# Nanobody design against endoribonuclease YbeY

The target is YbeY from Alphaproteobacteria, an endoribonuclease involved in ribosomal RNA maturation. The sequence used may cover only one domain of the protein.

Target sequence: MIKINFFVKSNNWSRRINKVKKIANQVMKQKNYLNFNKNINYHLNIILINDVKMKKLNLKFKQTNKTTDVLTFVSSIEDRNFKQNKFCDIFLSAETIKLDSSINKINFYNHFTHLLIHSFLHINGYMHKKIKDFIKMQKIEIKILNKMGIKNPYLVQ

The site spans strand residues (F7, N45, I47, I49, F73 to I77, F87 to D89 and F91), a helical stretch (K53, K56, L57, K60 and F61) and the loop residue K9. The binder is a 125-residue nanobody that reaches this surface with all its CDR loops.

Starting design: EVQLLESGGGLVQPGGSLRLSCAASGRTSSIWAIGWFRQAPGKGREFVATIYWEVGVTYYGDSVKGRFTISRDNSKNTAYLQMNSLRAEDTAVYYCAAMTGPYSVPYDPARYDYWGQGTQVTVSS

A model of the two together, with the target as the first chain:
Amino acid sequence: MIKINFFVKSNNWSRRINKVKKIANQVMKQKNYLNFNKNINYHLNIILINDVKMKKLNLKFKQTNKTTDVLTFVSSIEDRNFKQNKFCDIFLSAETIKLDSSINKINFYNHFTHLLIHSFLHINGYMHKKIKDFIKMQKIEIKILNKMGIKNPYLVQ
Amino acid sequence: EVQLLESGGGLVQPGGSLRLSCAASGRTSSIWAIGWFRQAPGKGREFVATIYWEVGVTYYGDSVKGRFTISRDNSKNTAYLQMNSLRAEDTAVYYCAAMTGPYSVPYDPARYDYWGQGTQVTVSS
């Protein structure tokens, strides 16, 4: 079971929420590439915030007073039926996404889509620390994005 | 060290309303979430509601969804539980609890590091 919940906690997302939900549904049509375990119940919380809130979260929990476009926390618990449940809080900042997409000359929603795919891969065990893991993760991201009509975000322009 | 003080409990008729308060003090900058749990006689602690302190995301137990509302006032370091449409089965000692450091399972009492002493809510005709 995979359940996706959306929390709009900034006005910067209010006009975007319908498209955000459609993108999440489209990404989940490609779930075979995202490495979700069929024996795990996933509670994916997409929490749409601003730079002020993102900076506070970074300061309190990552010890940096900077904003970022995405921040992810994963926790697991076994329920009474011995079924594993993963709770995944994915925080996304509209201002940082807008800035990053503008710098890279890509559409806001294409960048959002990439960040969402990236977050789901990270939740499912892909890591950034080793070069081989990073490259493997990038290849999966590129494949999913291409199926959604989105150009490879890692091409230098 | 976080300290929590509940208030607002009491006796109320079925269908009535009550508002609980949880005042946090000490190292409140470490608070990830404030939650409410309740314990009826002879039962374990039941998850009621949680609010993420910085972002205001809320979670509710199935038995209270639609009837209870959790909120916060960051300027007062206080969380509130508005309880409407109260029923006899809502009778319990209500505890507020603080989760420090990020943790995404709101209903597990083992993940809450600090607890208040509890306030009694009694719903009786």

Nothing here is measured in a lab: structures and effects alike come from computational prediction. Numbering is sequential along each chain, with no antibody scheme. Swaps are always in the binder, and target residues are marked as such. Each candidate is built on and compared with the baseline, the best design up to that point.

## The CDR3 edge and the aromatic patch

The first candidate carries R111W, at a CDR3 arginine with no steady target contact. Predicted binding is greatly reduced, and the model cannot place the nanobody with confidence. Contacts do not explain this, though the arginine may support the loop's shape in a way tryptophan cannot.

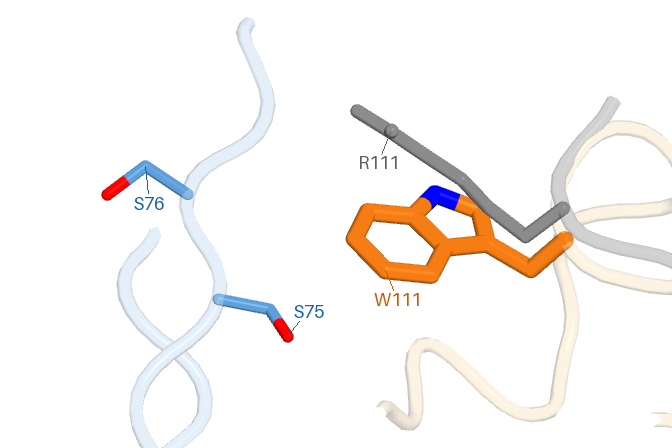
R111W near target S75 and S76, with the old side chain in gray, the new one in orange and target residues in blue. These views use one predicted model apiece and draw its polar contacts as dashes; the discussion ignores those that don't recur across predictions.

G56D and P102L come together. G56 in CDR2 hydrogen-bonds through its backbone to target K9, and P102 in CDR3 packs against target F61 and F73. Predicted binding is essentially unchanged, so the baseline stays. The pose shifts, leaving D56 only grazing target K9 and K53, and L102 grazing target F61. Binder W32 leaves target F73 and F91, Y59 replaces Y52 in bonding to target D89, Y103 reaches target F61, and the S30 backbone bonds to target K60. Gains and losses appear to cancel.

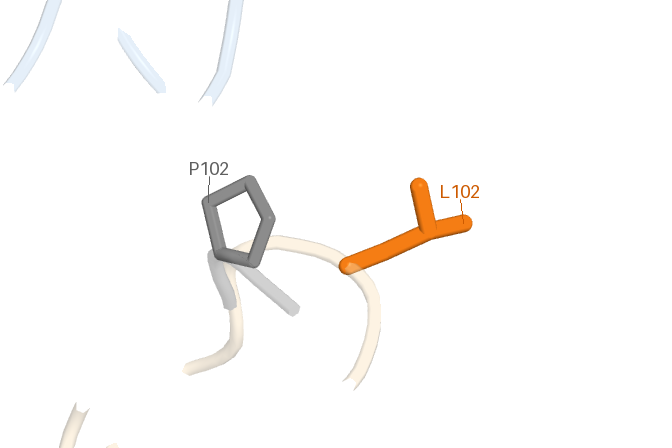
P102L, with the old binder laid onto the new pose and no target residue close enough to draw.

W32Y is paired with V57L. W32 in CDR1 lies against the aromatic patch of target F61, F73 and F91, while V57 in CDR2 touches target F7, K9 and I47. The predicted effect is negative. Y32 keeps the aromatic contacts and adds a hydrogen bond to target D89, but the new leucine misses target K9. Elsewhere, Y103 leaves target S75 and R111 bonds to the backbone of target S76. The added bonds do not rescue the pair, and either swap could be responsible.

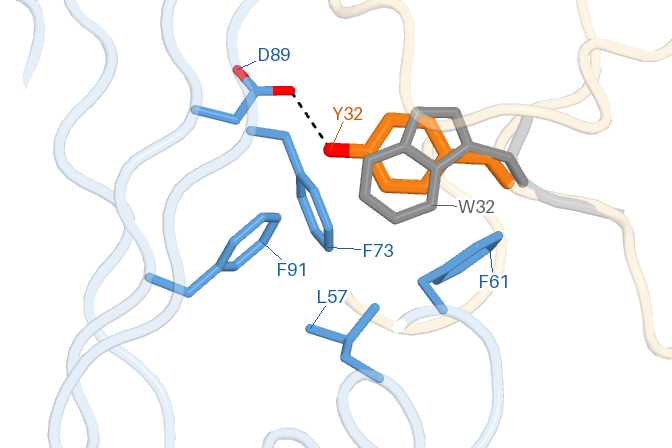
W32Y among target L57, F61, F73, D89 and F91.

## CDR2 and CDR3 across the strands and helix

The next candidate combines V57W, at the valine touching target F7, K9 and I47, with D108M, at a CDR3 aspartate resting against target I77. Predicted binding falls sharply, and no reliable pose emerges. Tryptophan may be too large for the valine's place on the sheet, although the loss of the aspartate could also matter.

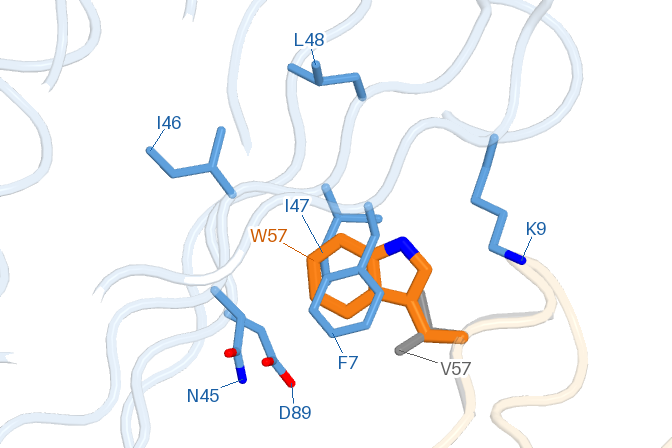
V57W laid onto the earlier pose, near target F7, K9, N45, I47 and D89.

Y52H and D108P are tested as a pair. Y52 in CDR2 hydrogen-bonds to target D89 and packs on it and target F91, while D108 contacts target I77. The predicted effect is strongly negative, with the complex left uncertain. The shorter histidine may not reach the target aspartate, and proline may distort CDR3, but these possibilities cannot be separated.

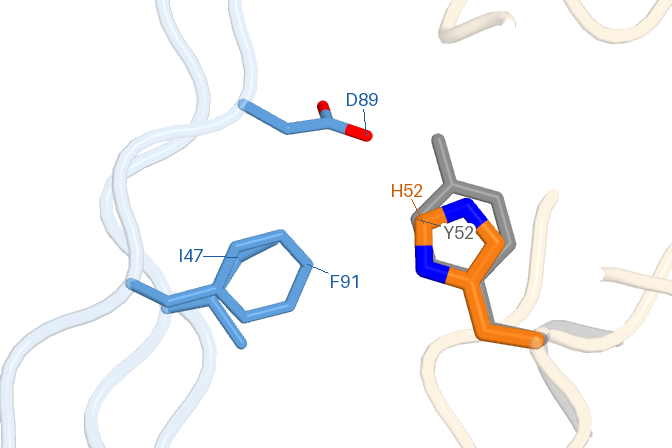
Y52H beside target I47, D89 and F91.

V55T alters a CDR2 valine that sits against target I49, K53 and F91, between sheet and helix. This swap alone greatly reduces predicted binding and leaves no dependable pose. Threonine has nearly the shape of valine but replaces a methyl with a hydroxyl, so the likely cost is a polar group in largely nonpolar surroundings.

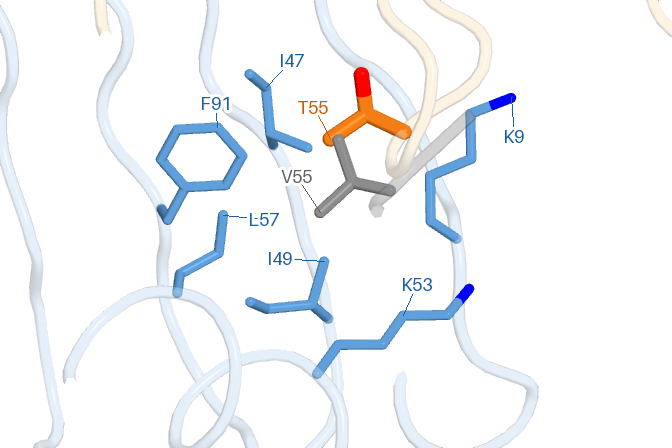
V55T surrounded by target K9, I47, I49, K53, L57 and F91.

In CDR3, Y103R accompanies V105I. Y103 packs against target S75, and V105 against target I77 and F87. Predicted binding is much reduced. R103 only brushes target S75, whereas I105 keeps the valine's partners and adds target S75, and R111 bonds to the backbone of target S76. Losing the tyrosine ring or enlarging the valine could each spoil the loop's fit.

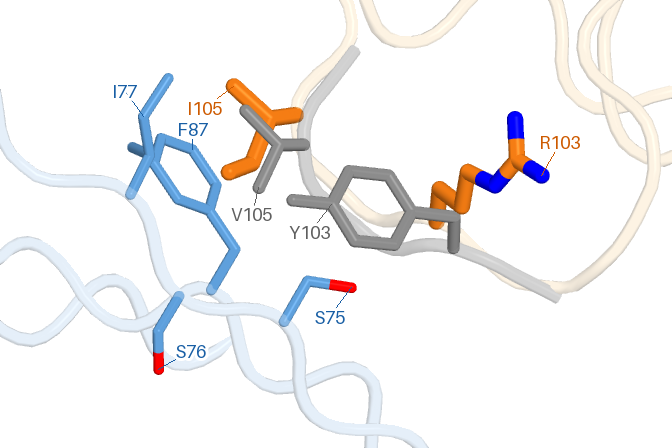
V105I and Y103R near target S75, S76, I77 and F87.

E54Q and T58Y both fall in CDR2. E54 lies along target K56, L57 and K60 and forms a salt bridge with the last of these, while T58 makes only faint contact with target F7. The pair has a large negative predicted effect, and the nanobody's position becomes uncertain. Removing a negative charge beside a lysine-rich helix is a plausible cause, though the bulky tyrosine may contribute.

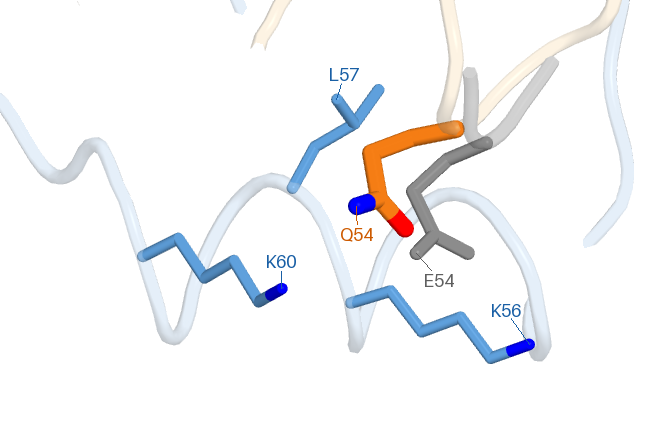
E54Q facing target K56, L57 and K60.

## Around target F73, D89 and K60

W32L, on its own, replaces the tryptophan covering target F61, F73 and F91. Predicted binding drops steeply, and the model finds no convincing arrangement. Leucine is hydrophobic but lacks the broad, flat ring system, which suggests that this patch needs a large aromatic partner. The earlier tyrosine candidate, which at least holds a pose, fits that reading.

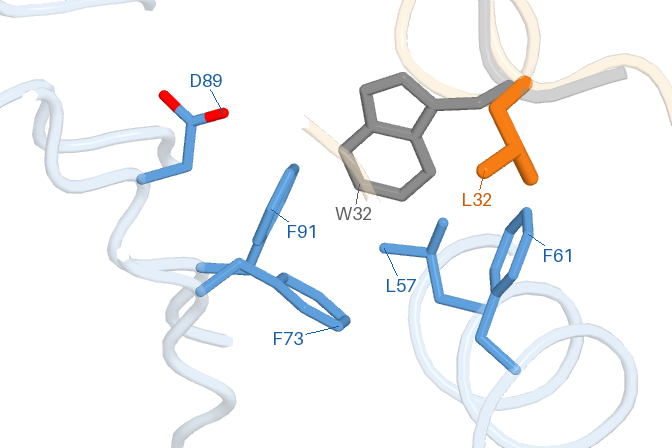
W32L laid onto the earlier pose, with target L57, F61, F73, D89 and F91.

S104E changes a CDR3 serine that packs on target F87, hydrogen-bonds to target D89 and makes a backbone hydrogen bond to target S75. The predicted effect is strongly negative, without a trustworthy pose. Glutamate probably brings too much length to this spot and places a negative charge next to the target aspartate.

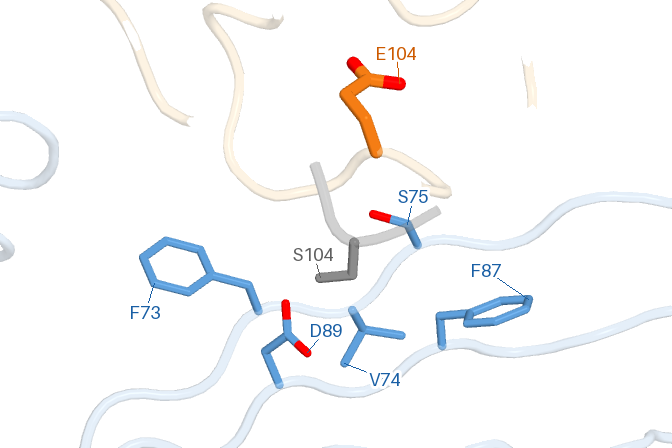
S104E laid onto the earlier pose, among target F73, V74, S75, F87 and D89.

Another candidate joins S29W with P106W. S29 in CDR1 bonds through its backbone to target K60, and P106 in CDR3 has no consistent target contact. Predicted binding is improved, and both swaps enter the baseline. W29 keeps the backbone bond, while W106 lightly touches target F87. Such small contact changes do not readily explain the gain, and neither tryptophan can be credited alone.

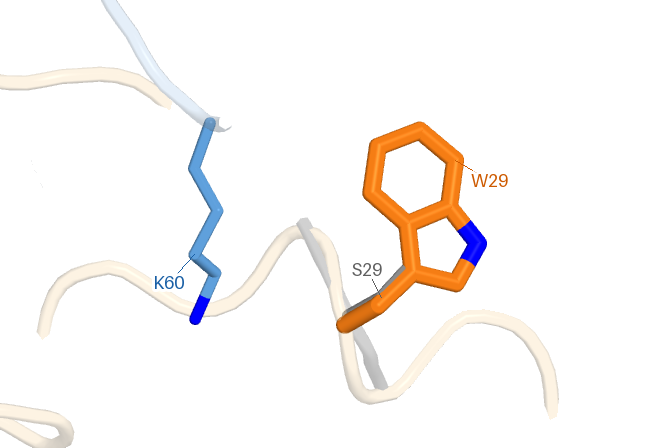
S29W next to target K60.

S104T returns to the serine that contacts target S75, F87 and D89. The predicted effect is positive, and the swap is carried forward. T104 packs against target F73, V74, F87 and D89. It keeps the backbone bond to target S75 and adds hydrogen bonds to that residue's side chain and to the backbones of target S75 and F87, while the bond to target D89 is gone. Threonine's extra methyl probably fills spare room and orients the hydroxyl toward the strands, without the length or charge of glutamate.

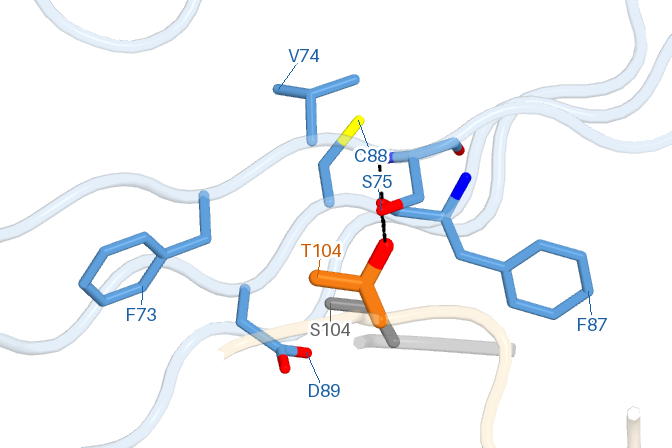
S104T among target F73, V74, S75, F87, C88 and D89.

## Side chains bordering the sheet and helix

V57L now appears alone, at the valine contacting target F7, K9 and I47. Against the updated baseline, predicted binding is greatly reduced and the pose is no longer reliable. Every candidate that enlarges this residue fares worse, suggesting that compact, beta-branched valine suits the space. Leucine does keep a pose in the earlier pairing with W32Y, so the penalty may depend on context.

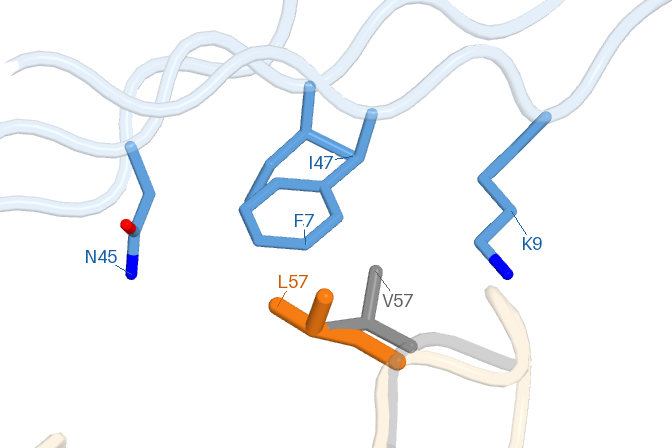
V57L beside target F7, K9, N45 and I47.

E54L is combined with G56A. In this baseline, E54 packs along target K56, L57 and K60 and forms salt bridges with both lysines, while the G56 backbone bonds to target K9. The predicted effect is large and negative. L54 still touches target K56 and L57 but loses target K60 and the salt bridges, whereas A56 retains the backbone bond. Binder Y52 also leaves target F91, and V55 leaves target I49 and L57. As with E54Q, lost charge pairing is a likely factor, though the alanine may also disturb the turn.

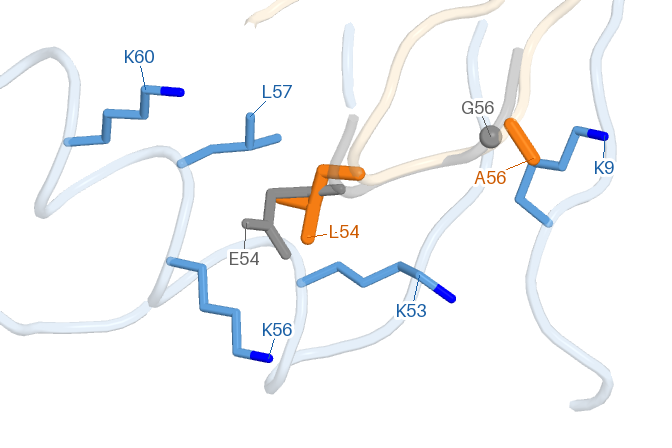
E54L and G56A with target K9, K53, K56, L57 and K60.

P102A replaces the proline lying against target F61 and F73. Predicted binding is reduced. A102 touches the same rings, but W106 loses its contact with target F87. Proline may help by holding CDR3 in shape, although the neutral result for P102L with G56D shows that a shifted pose can do without it.

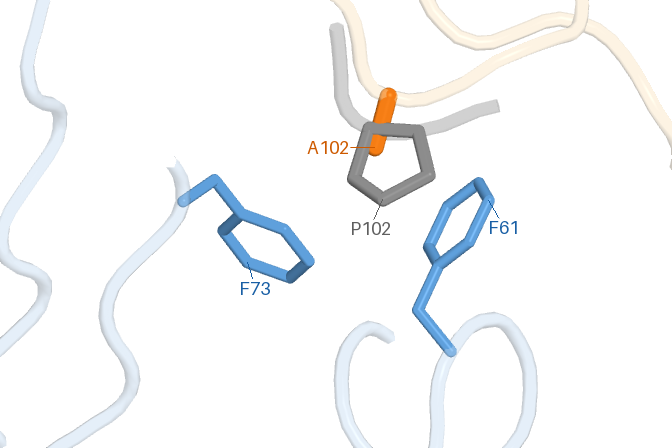
P102A against target F61 and F73.

V105L changes a valine that now packs on target S75, I77 and F87. A large reduction in predicted binding follows. L105 keeps those partners, yet D108 parts from target I77, R111 loses its bond to the backbone of target S76, and V55 leaves target L57. The larger side chain may push its neighbors away from the surface, which would also fit the earlier V105I candidate.

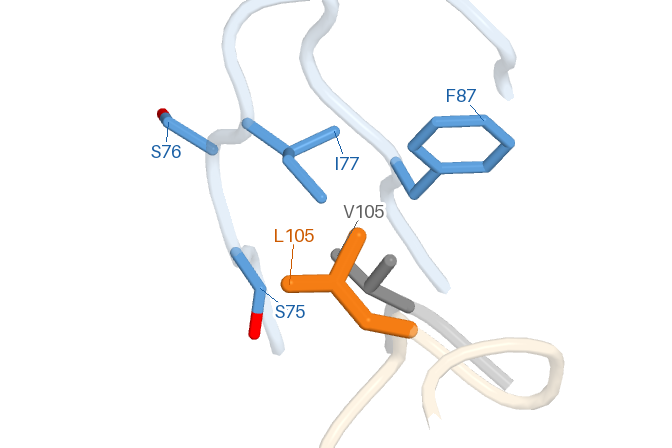
V105L near target S75, S76, I77 and F87.

V55F swaps the valine now nestled among target I49, K53, L57 and F91. The predicted effect is strongly negative. F55 reaches the same residues, and the E54 backbone gains a bond to target K53. However, W32 loses target F73, Y52 loses target F91, and E54 no longer packs on target K56. The ring seems to wedge the surfaces apart. Together with V55T, this points to a position that needs to be both small and nonpolar.

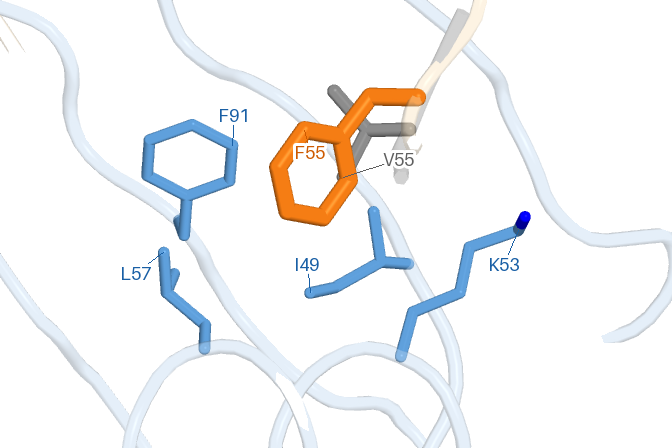
V55F among target I49, K53, L57 and F91.

I31D is paired with P102I. I31 in CDR1 makes a backbone hydrogen bond to target K60, and P102 rests on target F61 and F73. Predicted binding is greatly reduced, with no well-defined complex. Aspartate could unsettle CDR1 and isoleucine could reshape CDR3, but neither swap is isolated.

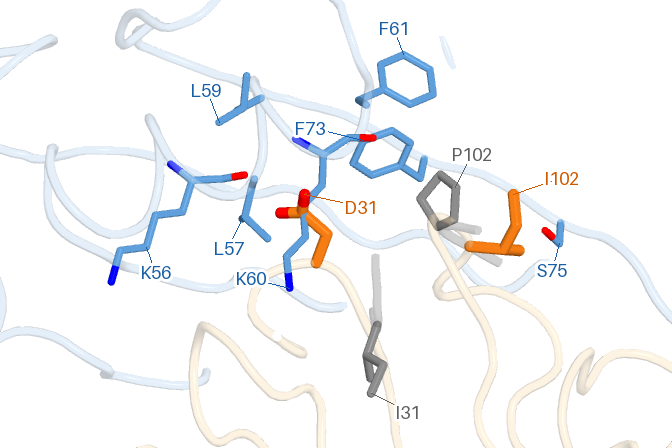
P102I and I31D laid onto the earlier pose, near target K56, L57, K60, F61, F73 and S75.

## The resulting interface

The best design carries S29W, P106W and S104T. Its predicted binding is greatly improved over the start, and its modelled interface is confident.

Final design: EVQLLESGGGLVQPGGSLRLSCAASGRTWSIWAIGWFRQAPGKGREFVATIYWEVGVTYYGDSVKGRFTISRDNSKNTAYLQMNSLRAEDTAVYYCAAMTGPYTVWYDPARYDYWGQGTQVTVSS

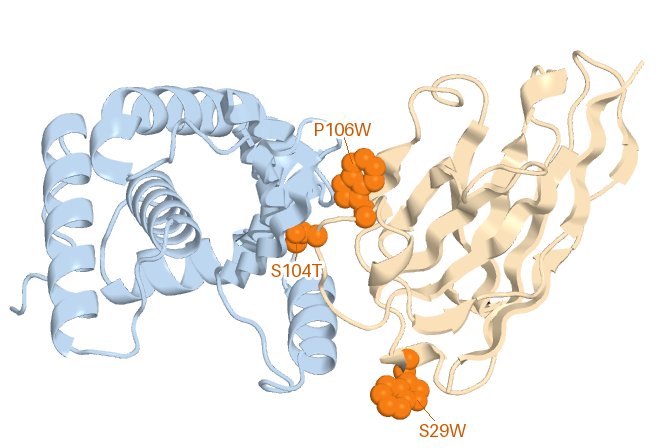
The whole final complex, with the target in pale blue, the binder in pale orange and side chains that differ from the start as orange spheres.

The predictions favor a large aromatic at binder position 32, where tryptophan covers target F73 and F91 and reaches the helix. They favor compact, nonpolar valines at 55, between target I49, L57 and F91, at 57, over target F7 and I47, and at 105, against target I77 and F87. Position 104 does best with threonine, which both packs and hydrogen-bonds around target S75 and F87. Proline is preferred at 102, beside target F61 and F73.

Evidence from paired swaps is less direct. It supports keeping glutamate at 54 opposite target K56 and K60, tyrosine at 52 for target D89, and tyrosine at 103. The tryptophans at 29 and 106 are favored as a pair.

The predictions argue against enlarging the valines, making position 55 polar, shrinking W32 or placing a long acidic side chain at 104 near target D89. They also favor keeping R111, which bonds to the backbone of target S76 in the final design and is costly to replace with tryptophan even when it shows no steady contact.